# Designing an antibody Fv against a molybdopterin synthase sulfur carrier subunit

The site on this target, the molybdopterin synthase sulfur carrier subunit from Betaproteobacteria, posed a mixed chemical problem. Its strands exposed hydrophobic side chains beside charged ones, and its tail ended in two glycines that offered only backbone. A binder had to cover the nonpolar surface without stranding polar groups away from water.

Target sequence: MPKINLRLFALLREQTGVDRESLQTSAQSVAALRAELVQRGGAWASLQESARFKAAINQTLAGEDHAIQDGDEVAFFPPVTGG

Starting Fv: VH: QVQLKQSGPGLVQPSQSLSITCTVSGFSLTSYWVHWVRQSPGKGLEWLGVITVDDYKIYNTPFTSRLSINKDNSKSQVFFKMNSLQSNDTAIYYCARVFDEGDDSFGYWGQGTLVTVSA VL: DILLTQSPVILSVSPGERVSFSCRASQSIGDNLHWYQQRTNGSPRLLIKYASELVSGIPSRFSGSGSGTDFTLSINSVESEDIADYYCQQNDGWSATFGAGTKLELK

The predicted pose of the binder on its target:
Amino acid sequence: MPKINLRLFALLREQTGVDRESLQTSAQSVAALRAELVQRGGAWASLQESARFKAAINQTLAGEDHAIQDGDEVAFFPPVTGG
Amino acid sequence: QVQLKQSGPGLVQPSQSLSITCTVSGFSLTSYWVHWVRQSPGKGLEWLGVITVDDYKIYNTPFTSRLSINKDNSKSQVFFKMNSLQSNDTAIYYCARVFDEGDDSFGYWGQGTLVTVSA
Amino acid sequence: DILLTQSPVILSVSPGERVSFSCRASQSIGDNLHWYQQRTNGSPRLLIKYASELVSGIPSRFSGSGSGTDFTLSINSVESEDIADYYCQQNDGWSATFGAGTKLELK
């Protein structure tokens, strides 16, 4: 199974307690990975709102349909945050 | 009061690099992200990228291969560097910050830096 | 990503008239639509956030409305200081995008 490096920022990092995570996943897109993480429940459910948490793959903005490949770094972050 | 002040205008020859310094006051770079937006005749306002409080960088797709954003928290400075400029990169470049924590809008803007790429 | 279409390109009005600026999104963005004013040689100035929330310090003659795909910025009595370009911006899609702007000018 592909392995990716997850990065979380701001409120999502604070509420999940996760800054970085190495994850084996069968998700093939940002949307699929988002859905998988939401199923963890708790603070992860906030990822359902893609407008609230944008994605980047390897430091480049990525849309929901963007493919995920083995070794990718995938970040979820709020769009215009402070704090 | 929140201010973002940018280094002055630039004339850049084709294929050379652009560097702009955004010096902030009234807030800390450890508390707020700083975004970069440009305004050109051809494409209007375009979001270019951001540097987070943790020094993580996120770039818009067209710019990811040639844009570098860095900062020095102790000097309250954000550094914008873009390589391989061409004539369609002629634009006014802005640094910007969110209005309030949690907002999705740009409340504070630098004065802009006009960059002209000679033909 | 999400395309914002602003209309008209130019609005010409007399002082004291009411004007409205249109912004249409290529897909529903809820209320994630923000309005900016840009005067000649100035930086963008945030007026309205989240479709209808007037930003502190902005004159009450400005208002915003709409949700989903159709959004309106209004000035209920135009003053000479309102001569500027007006832009909408969304952040519901995977990147922030801006409309092409509407120029407000006096007759």

Structures and outcomes alike were computed rather than measured, with each effect judged from a predicted interface. HC and LC mark the binder's heavy and light chains, each numbered sequentially, and unlabelled residues belong to the target. Each trial mutated the baseline, the best design up to that point.

## Trial 1

HC D54G removed a CDR-H2 salt bridge to Arg13, and LC Y50M replaced a residue with no steady target contact. Relative to the baseline, the variant was predicted to bind far worse. Neither new residue engaged the target. The lost charge pair was the likelier cause, although it was not tested alone.

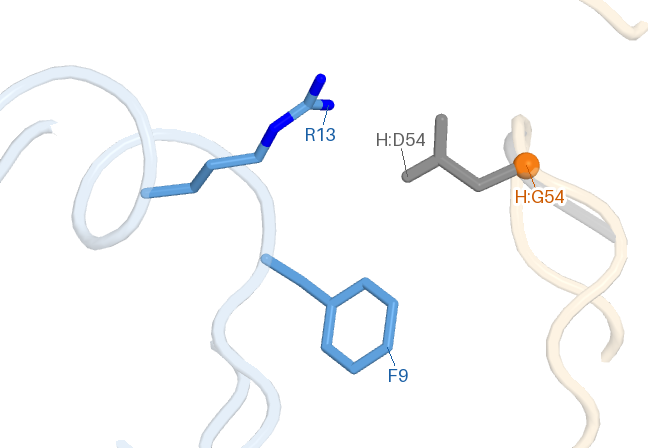
HC D54G beside Phe9 and Arg13, with the old side chain gray, the new residue orange and target residues blue. Only one of the repeated predictions is pictured each time, with dashes for its possible hydrogen bonds; only those that persist from model to model count as bonds in the text.

## Trial 2

HC S31D, D103F and D104Q changed, respectively, a backbone partner of Gly83, a residue grazing Val80, and one that paired with Arg52 and lay against Pro79. Following these mutations, the modelled complex showed impaired binding. HC Phe103 reached Lys54, but HC Asp31 lost the Gly83 hydrogen bond and HC Gln104 disengaged. The losses probably outweighed the new packing.

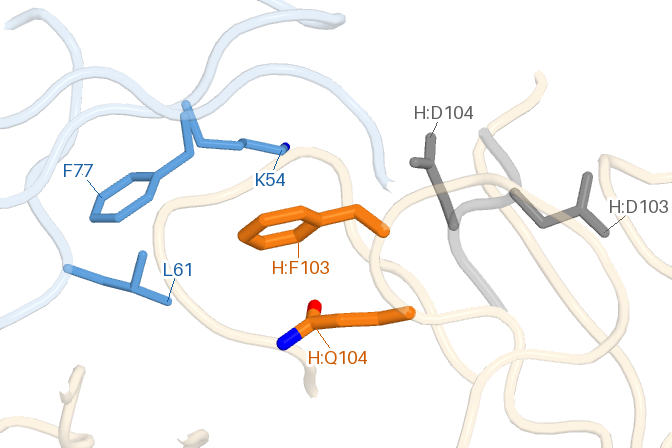
HC D103F and D104Q with Lys54, Leu61 and Phe77, the old binder overlaid on the new pose.

## Trial 3

HC I58M altered a residue resting on Ala56, Leu61 and Phe77, and HC S105T one that brushed Val80. The pair greatly weakened predicted binding. HC Met58 missed Leu61, HC Thr105 made no lasting contact, and hydrogen bonds elsewhere to Leu61 and Lys54 disappeared. Flexible methionine may have fitted this hydrophobic patch less well than a β-branched side chain.

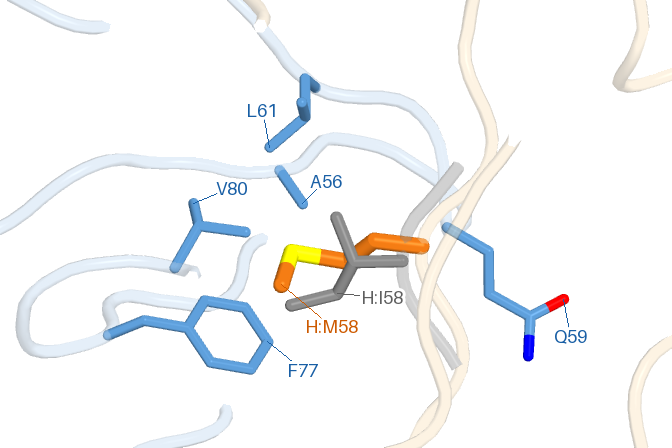
HC I58M among Ala56, Leu61 and Phe77.

## Trial 4

LC N91L and D92E changed CDR-L3, where the asparagine touched Pro79 and bonded to Lys54 through its backbone, and the aspartate met Ala51. With these mutations, the complex was expected to form less readily. LC Leu91 covered Pro79 and Val80, while the Lys54 bond passed to the LC Glu92 backbone. These contacts did not clearly explain the decline.

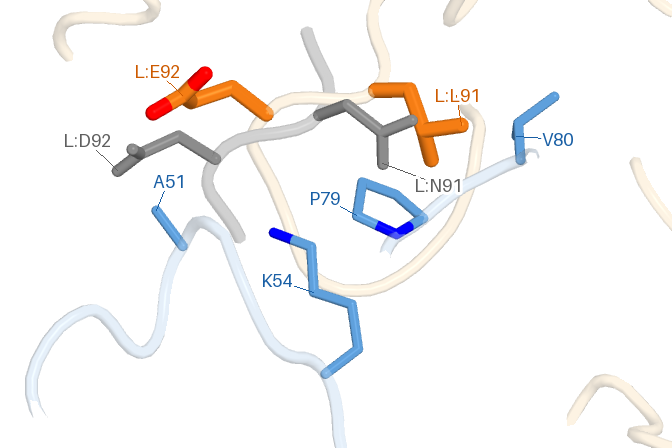
LC N91L and D92E near Ala51, Lys54, Pro79 and Val80.

## Trial 5

HC V98F and G102W enlarged two CDR-H3 residues, the first touching Val80 and the second lacking a stable contact. In terms of predicted binding, the variant was inferior to the baseline. HC Phe98 met Thr81 instead, and HC Trp102 found no partner. LC Asp92 gained a salt bridge to Lys54, but hydrogen bonds to Gly83 and Leu61 were lost, suggesting that the added bulk disturbed the fit.

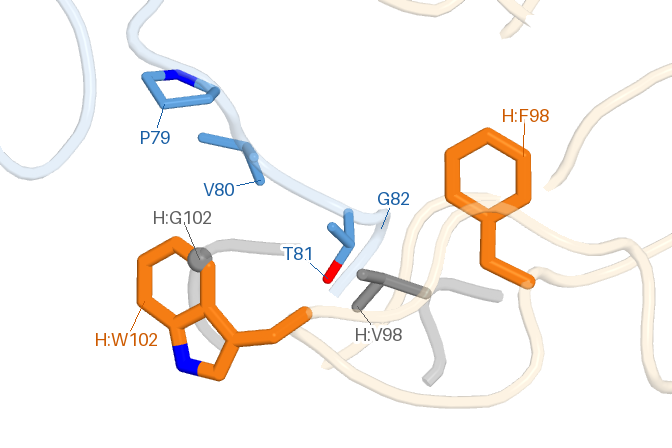
HC V98F and G102W along the target's tail, Pro79 to Gly82.

## Trial 6

HC D54R reversed the charge facing Arg13, HC I58V shortened the side chain on the Leu61 patch, and HC E101R replaced a contact with Gly82. The variant's computed affinity decreased sharply. HC Val58 kept its contacts, while HC Arg101 only skimmed Gly82. HC Arg54 paired with Asp19 but sat close to Arg7 and Arg13, making repulsion a plausible cause.

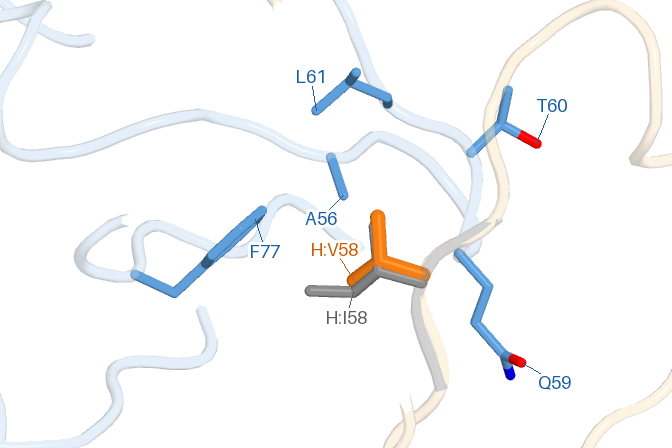
HC I58V beside Ala56, Leu61 and Phe77.

## Trial 7

HC T52L replaced a CDR-H2 threonine that scarcely reached Phe9, and LC W94I a CDR-L3 tryptophan lying across Leu61, Ala62 and Gly63. Relative to the baseline, the variant was predicted to bind better, and both mutations were carried forward. HC Leu52 settled against Phe9. LC Ile94 retained Leu61 and Gly63 and added a backbone hydrogen bond to Lys54. Better nonpolar cover of Phe9, the new bond, or both could have helped.

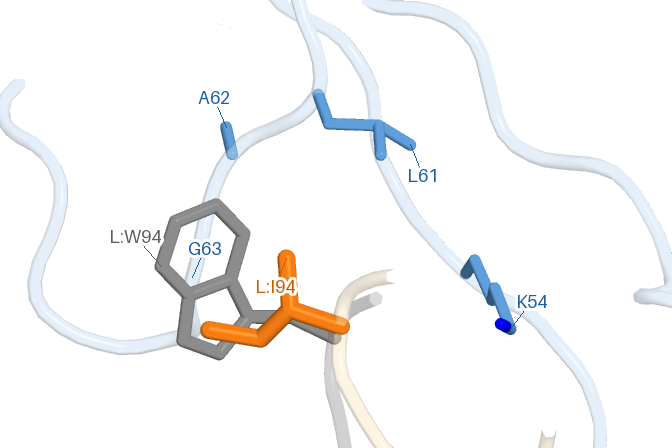
LC W94I with Lys54, Leu61, Ala62 and Gly63.

## Trial 8

HC Y56F removed the hydroxyl bonded to Glu73 from a CDR-H2 ring spanning Arg7, Phe9, Gln59, Glu73 and Ala75. HC K57G trimmed its neighbour, whose backbone bonded to Gln59. Following these mutations, the modelled complex showed essentially unchanged binding, and the baseline stayed. Both the ring packing and the backbone bond survived, so the hydroxyl and the lysine side chain appeared dispensable.

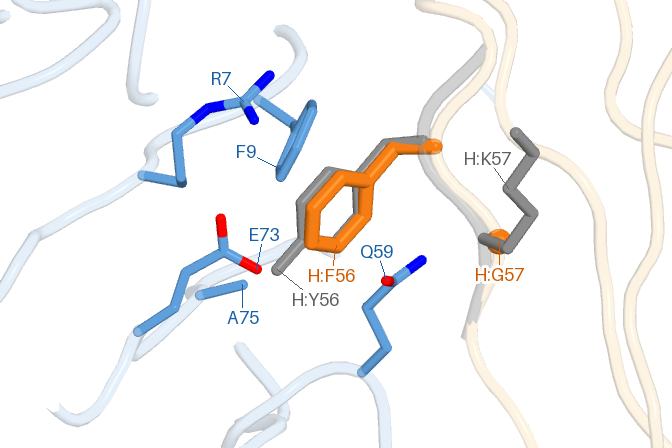
HC Y56F and K57G facing Arg7, Phe9, Gln59, Glu73 and Ala75.

## Trial 9

HC D54K replaced the acid contacting Arg13 and Phe9, and HC Y59F changed a CDR-H2 residue paired backbone to backbone with Gln59 and Leu61. Together they markedly weakened predicted binding. HC Phe59 preserved the pairing, whereas HC Lys54 reached Asp19 but placed positive charge near Arg13. As with arginine, the alternative salt bridge apparently failed to compensate.

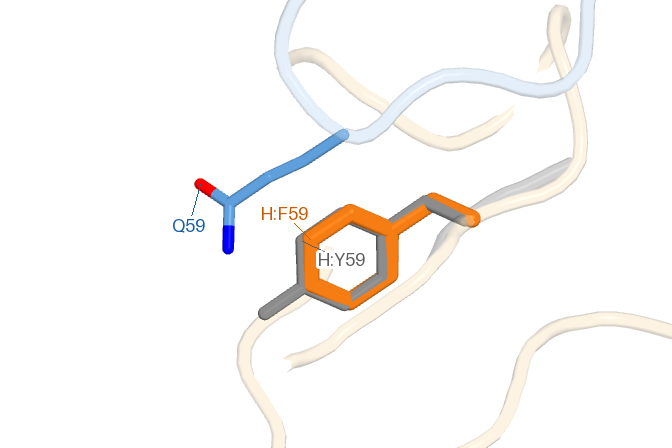
HC Y59F next to Gln59.

## Trial 10

HC W33I shrank a CDR-H1 residue covering Phe77, Pro78, Val80 and Thr81, while HC G102W enlarged one at the fringe of Val80 and Thr81. With both in place, the complex was expected to form less readily. HC Ile33 only grazed the tail, and HC Trp102 hardly reached Arg52. Isoleucine was probably too small to replace the aromatic ring, though HC G102W may have contributed.

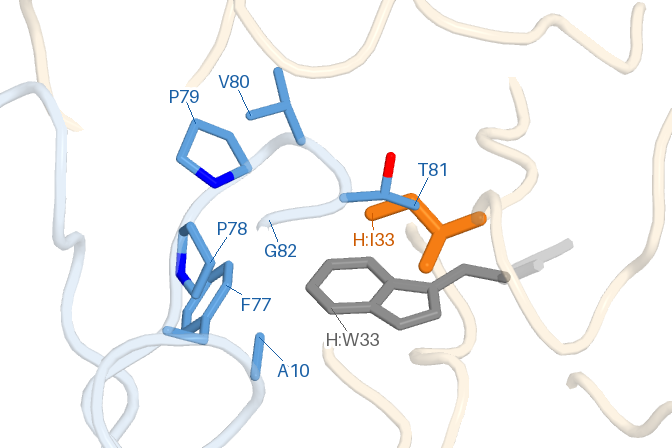
HC W33I with Ala10 and Phe77 through Gly82.

## Trial 11

HC Y59D put an acid on the backbone partner of Gln59 and Leu61, and LC N91K replaced an asparagine now bonded to Lys54 through both backbone and side chain. In predicted binding, the variant was far inferior to the baseline. HC Asp59 kept its backbone bonds, but the pose shifted: LC Lys91 bonded to Gly83, and HC Trp33 left Phe77 and Pro78 for the tail's tip. Repulsion between LC Lys91 and Lys54 may have driven the move.

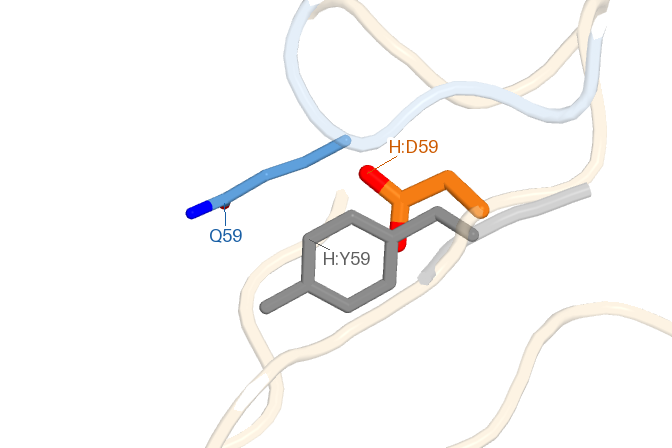
HC Y59D next to Gln59.

## Trial 12

HC D54E lengthened the acid at Arg13 and Phe9, while HC E101L and LC D92I replaced acids in faint contact with the tail and Ala51, respectively. Computed affinity was roughly maintained, and the baseline was kept. HC Glu54 preserved the salt bridge, HC Leu101 met Gly82, and LC Ile92 met Ala51. The extra packing on these small residues seemed to add little.

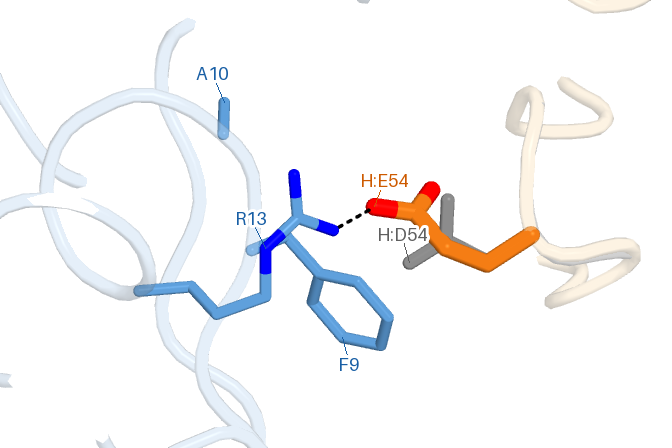
HC D54E beside Phe9, Ala10 and Arg13.

## Trial 13

HC Y56L removed the ring lying across Phe9 and its strand neighbours, and LC G93V added a side chain to a glycine whose backbone bonded to Lys54. Relative to the baseline, the variant was predicted to bind far worse. No reliable pose emerged, so contacts could not explain the result. Lost aromatic packing and crowding in CDR-L3 were both possible.

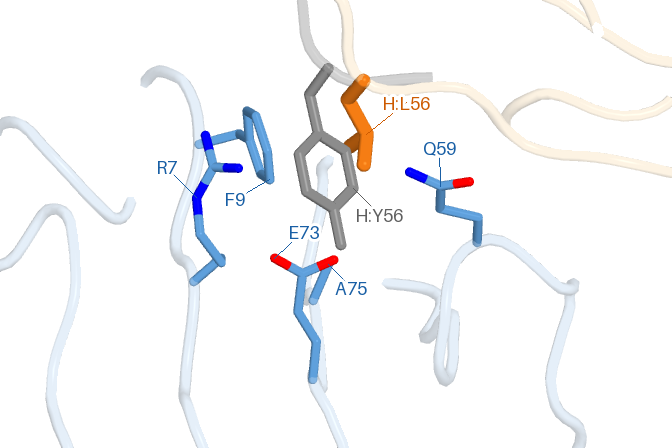
HC Y56L with Arg7, Phe9, Gln59, Glu73 and Ala75.

## Trial 14

HC D54E and E101L again changed the Arg13 partner and the acid skirting the tail, this time with HC I58V at Leu61 and Phe77. Following these mutations, the modelled complex showed about the same binding, leaving the baseline in place. HC Glu54 added a hydrogen bond to the Ala10 backbone and HC Leu101 met Thr81, but bonds elsewhere to Gln59 and Lys54 were lost, perhaps offsetting the gains. HC Val58 still covered its patch.

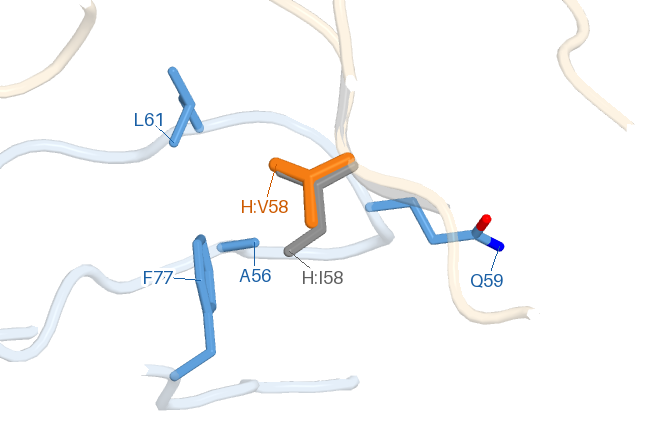
HC I58V among Ala56, Gln59, Leu61 and Phe77.

## Trial 15

HC W33Y exchanged the ring on Phe77, Pro78, Val80 and Thr81, and HC K57G trimmed the residue whose backbone bonded to Gln59. The pair improved predicted binding and entered the baseline. HC Tyr33 hydrogen-bonded to the Pro78 backbone while retaining Val80 and Thr81, HC Leu52 picked up Phe77, and HC Gly57 kept its bond. Tyrosine's combination of ring and hydroxyl plausibly suited the tail, although neither mutation was tested alone.

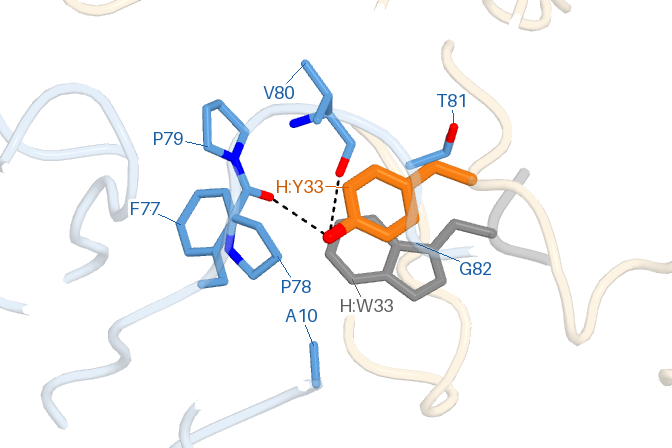
HC W33Y with Ala10 and Phe77 through Gly82.

## Trial 16

HC D54E, at Arg13 and Phe9, was combined with HC E101L and G102Y, at positions only loosely touching the tail. With these mutations, the complex was expected to form more readily, and all three were kept. HC Glu54 held the salt bridge and bonded to the Ala10 backbone. HC Leu101 paired backbone to backbone with Gly82, against which HC Tyr102 also rested. The first two mutations had appeared in neutral trials, which pointed to HC Tyr102, but the baseline had since changed and the credit remained uncertain.

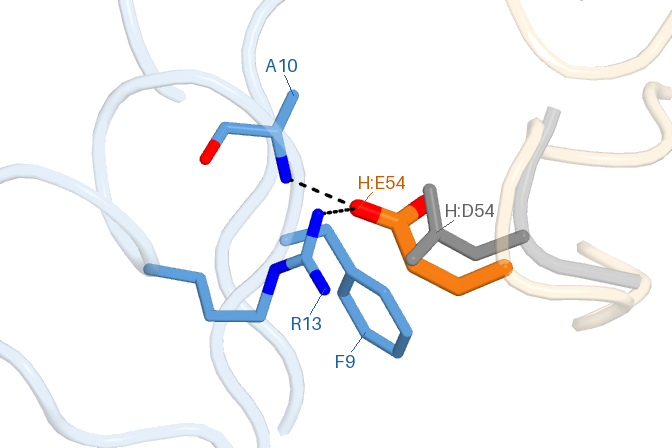
HC D54E near Phe9, Ala10 and Arg13.

## The resulting design

The best design came from trial 16 and carried HC W33Y, T52L, D54E, K57G, E101L and G102Y with LC W94I. It was predicted to bind far better than the start, with a confidently modelled interface.

Final Fv: VH: QVQLKQSGPGLVQPSQSLSITCTVSGFSLTSYYVHWVRQSPGKGLEWLGVILVEDYGIYNTPFTSRLSINKDNSKSQVFFKMNSLQSNDTAIYYCARVFDLYDDSFGYWGQGTLVTVSA VL: DILLTQSPVILSVSPGERVSFSCRASQSIGDNLHWYQQRTNGSPRLLIKYASELVSGIPSRFSGSGSGTDFTLSINSVESEDIADYYCQQNDGISATFGAGTKLELK

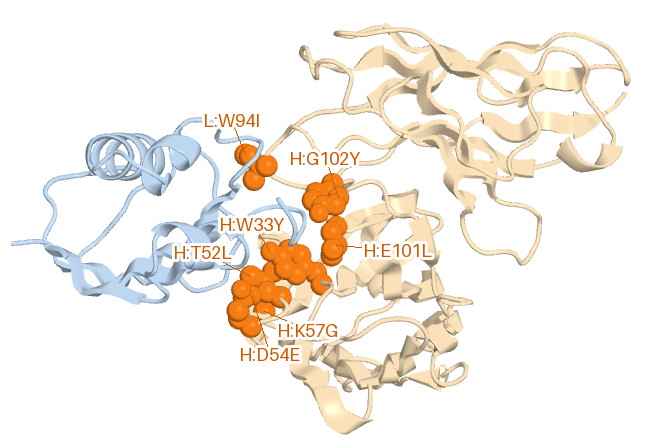
The whole final complex, with the target pale blue, the binder pale orange and side chains that differ from the start as orange spheres.

## What this target wants

Because mutations came in groups, preferences at single positions remained inferences. On the target's strands, the predictions favored a CDR-H2 with an acid at HC 54 for Arg13, leucine at HC 52 for Phe9 and Phe77, an aromatic ring at HC 56, and isoleucine or valine at HC 58 for the Leu61 patch. HC 57 and HC 59 contributed mainly backbone hydrogen bonds.

Along the tail, they favored tyrosine at HC 33, a compact valine at HC 98, and leucine with tyrosine at HC 101 and 102. Around Lys54, they favored LC Asn91, LC Gly93 and LC Ile94, whose backbones all bonded to it.

The predictions disfavored designs with glycine or a positive charge at HC 54, methionine at HC 58, aliphatic replacements at HC 33 or HC 56, phenylalanine at HC 98, tryptophan at HC 102, leucine or lysine at LC 91, or valine at LC 93.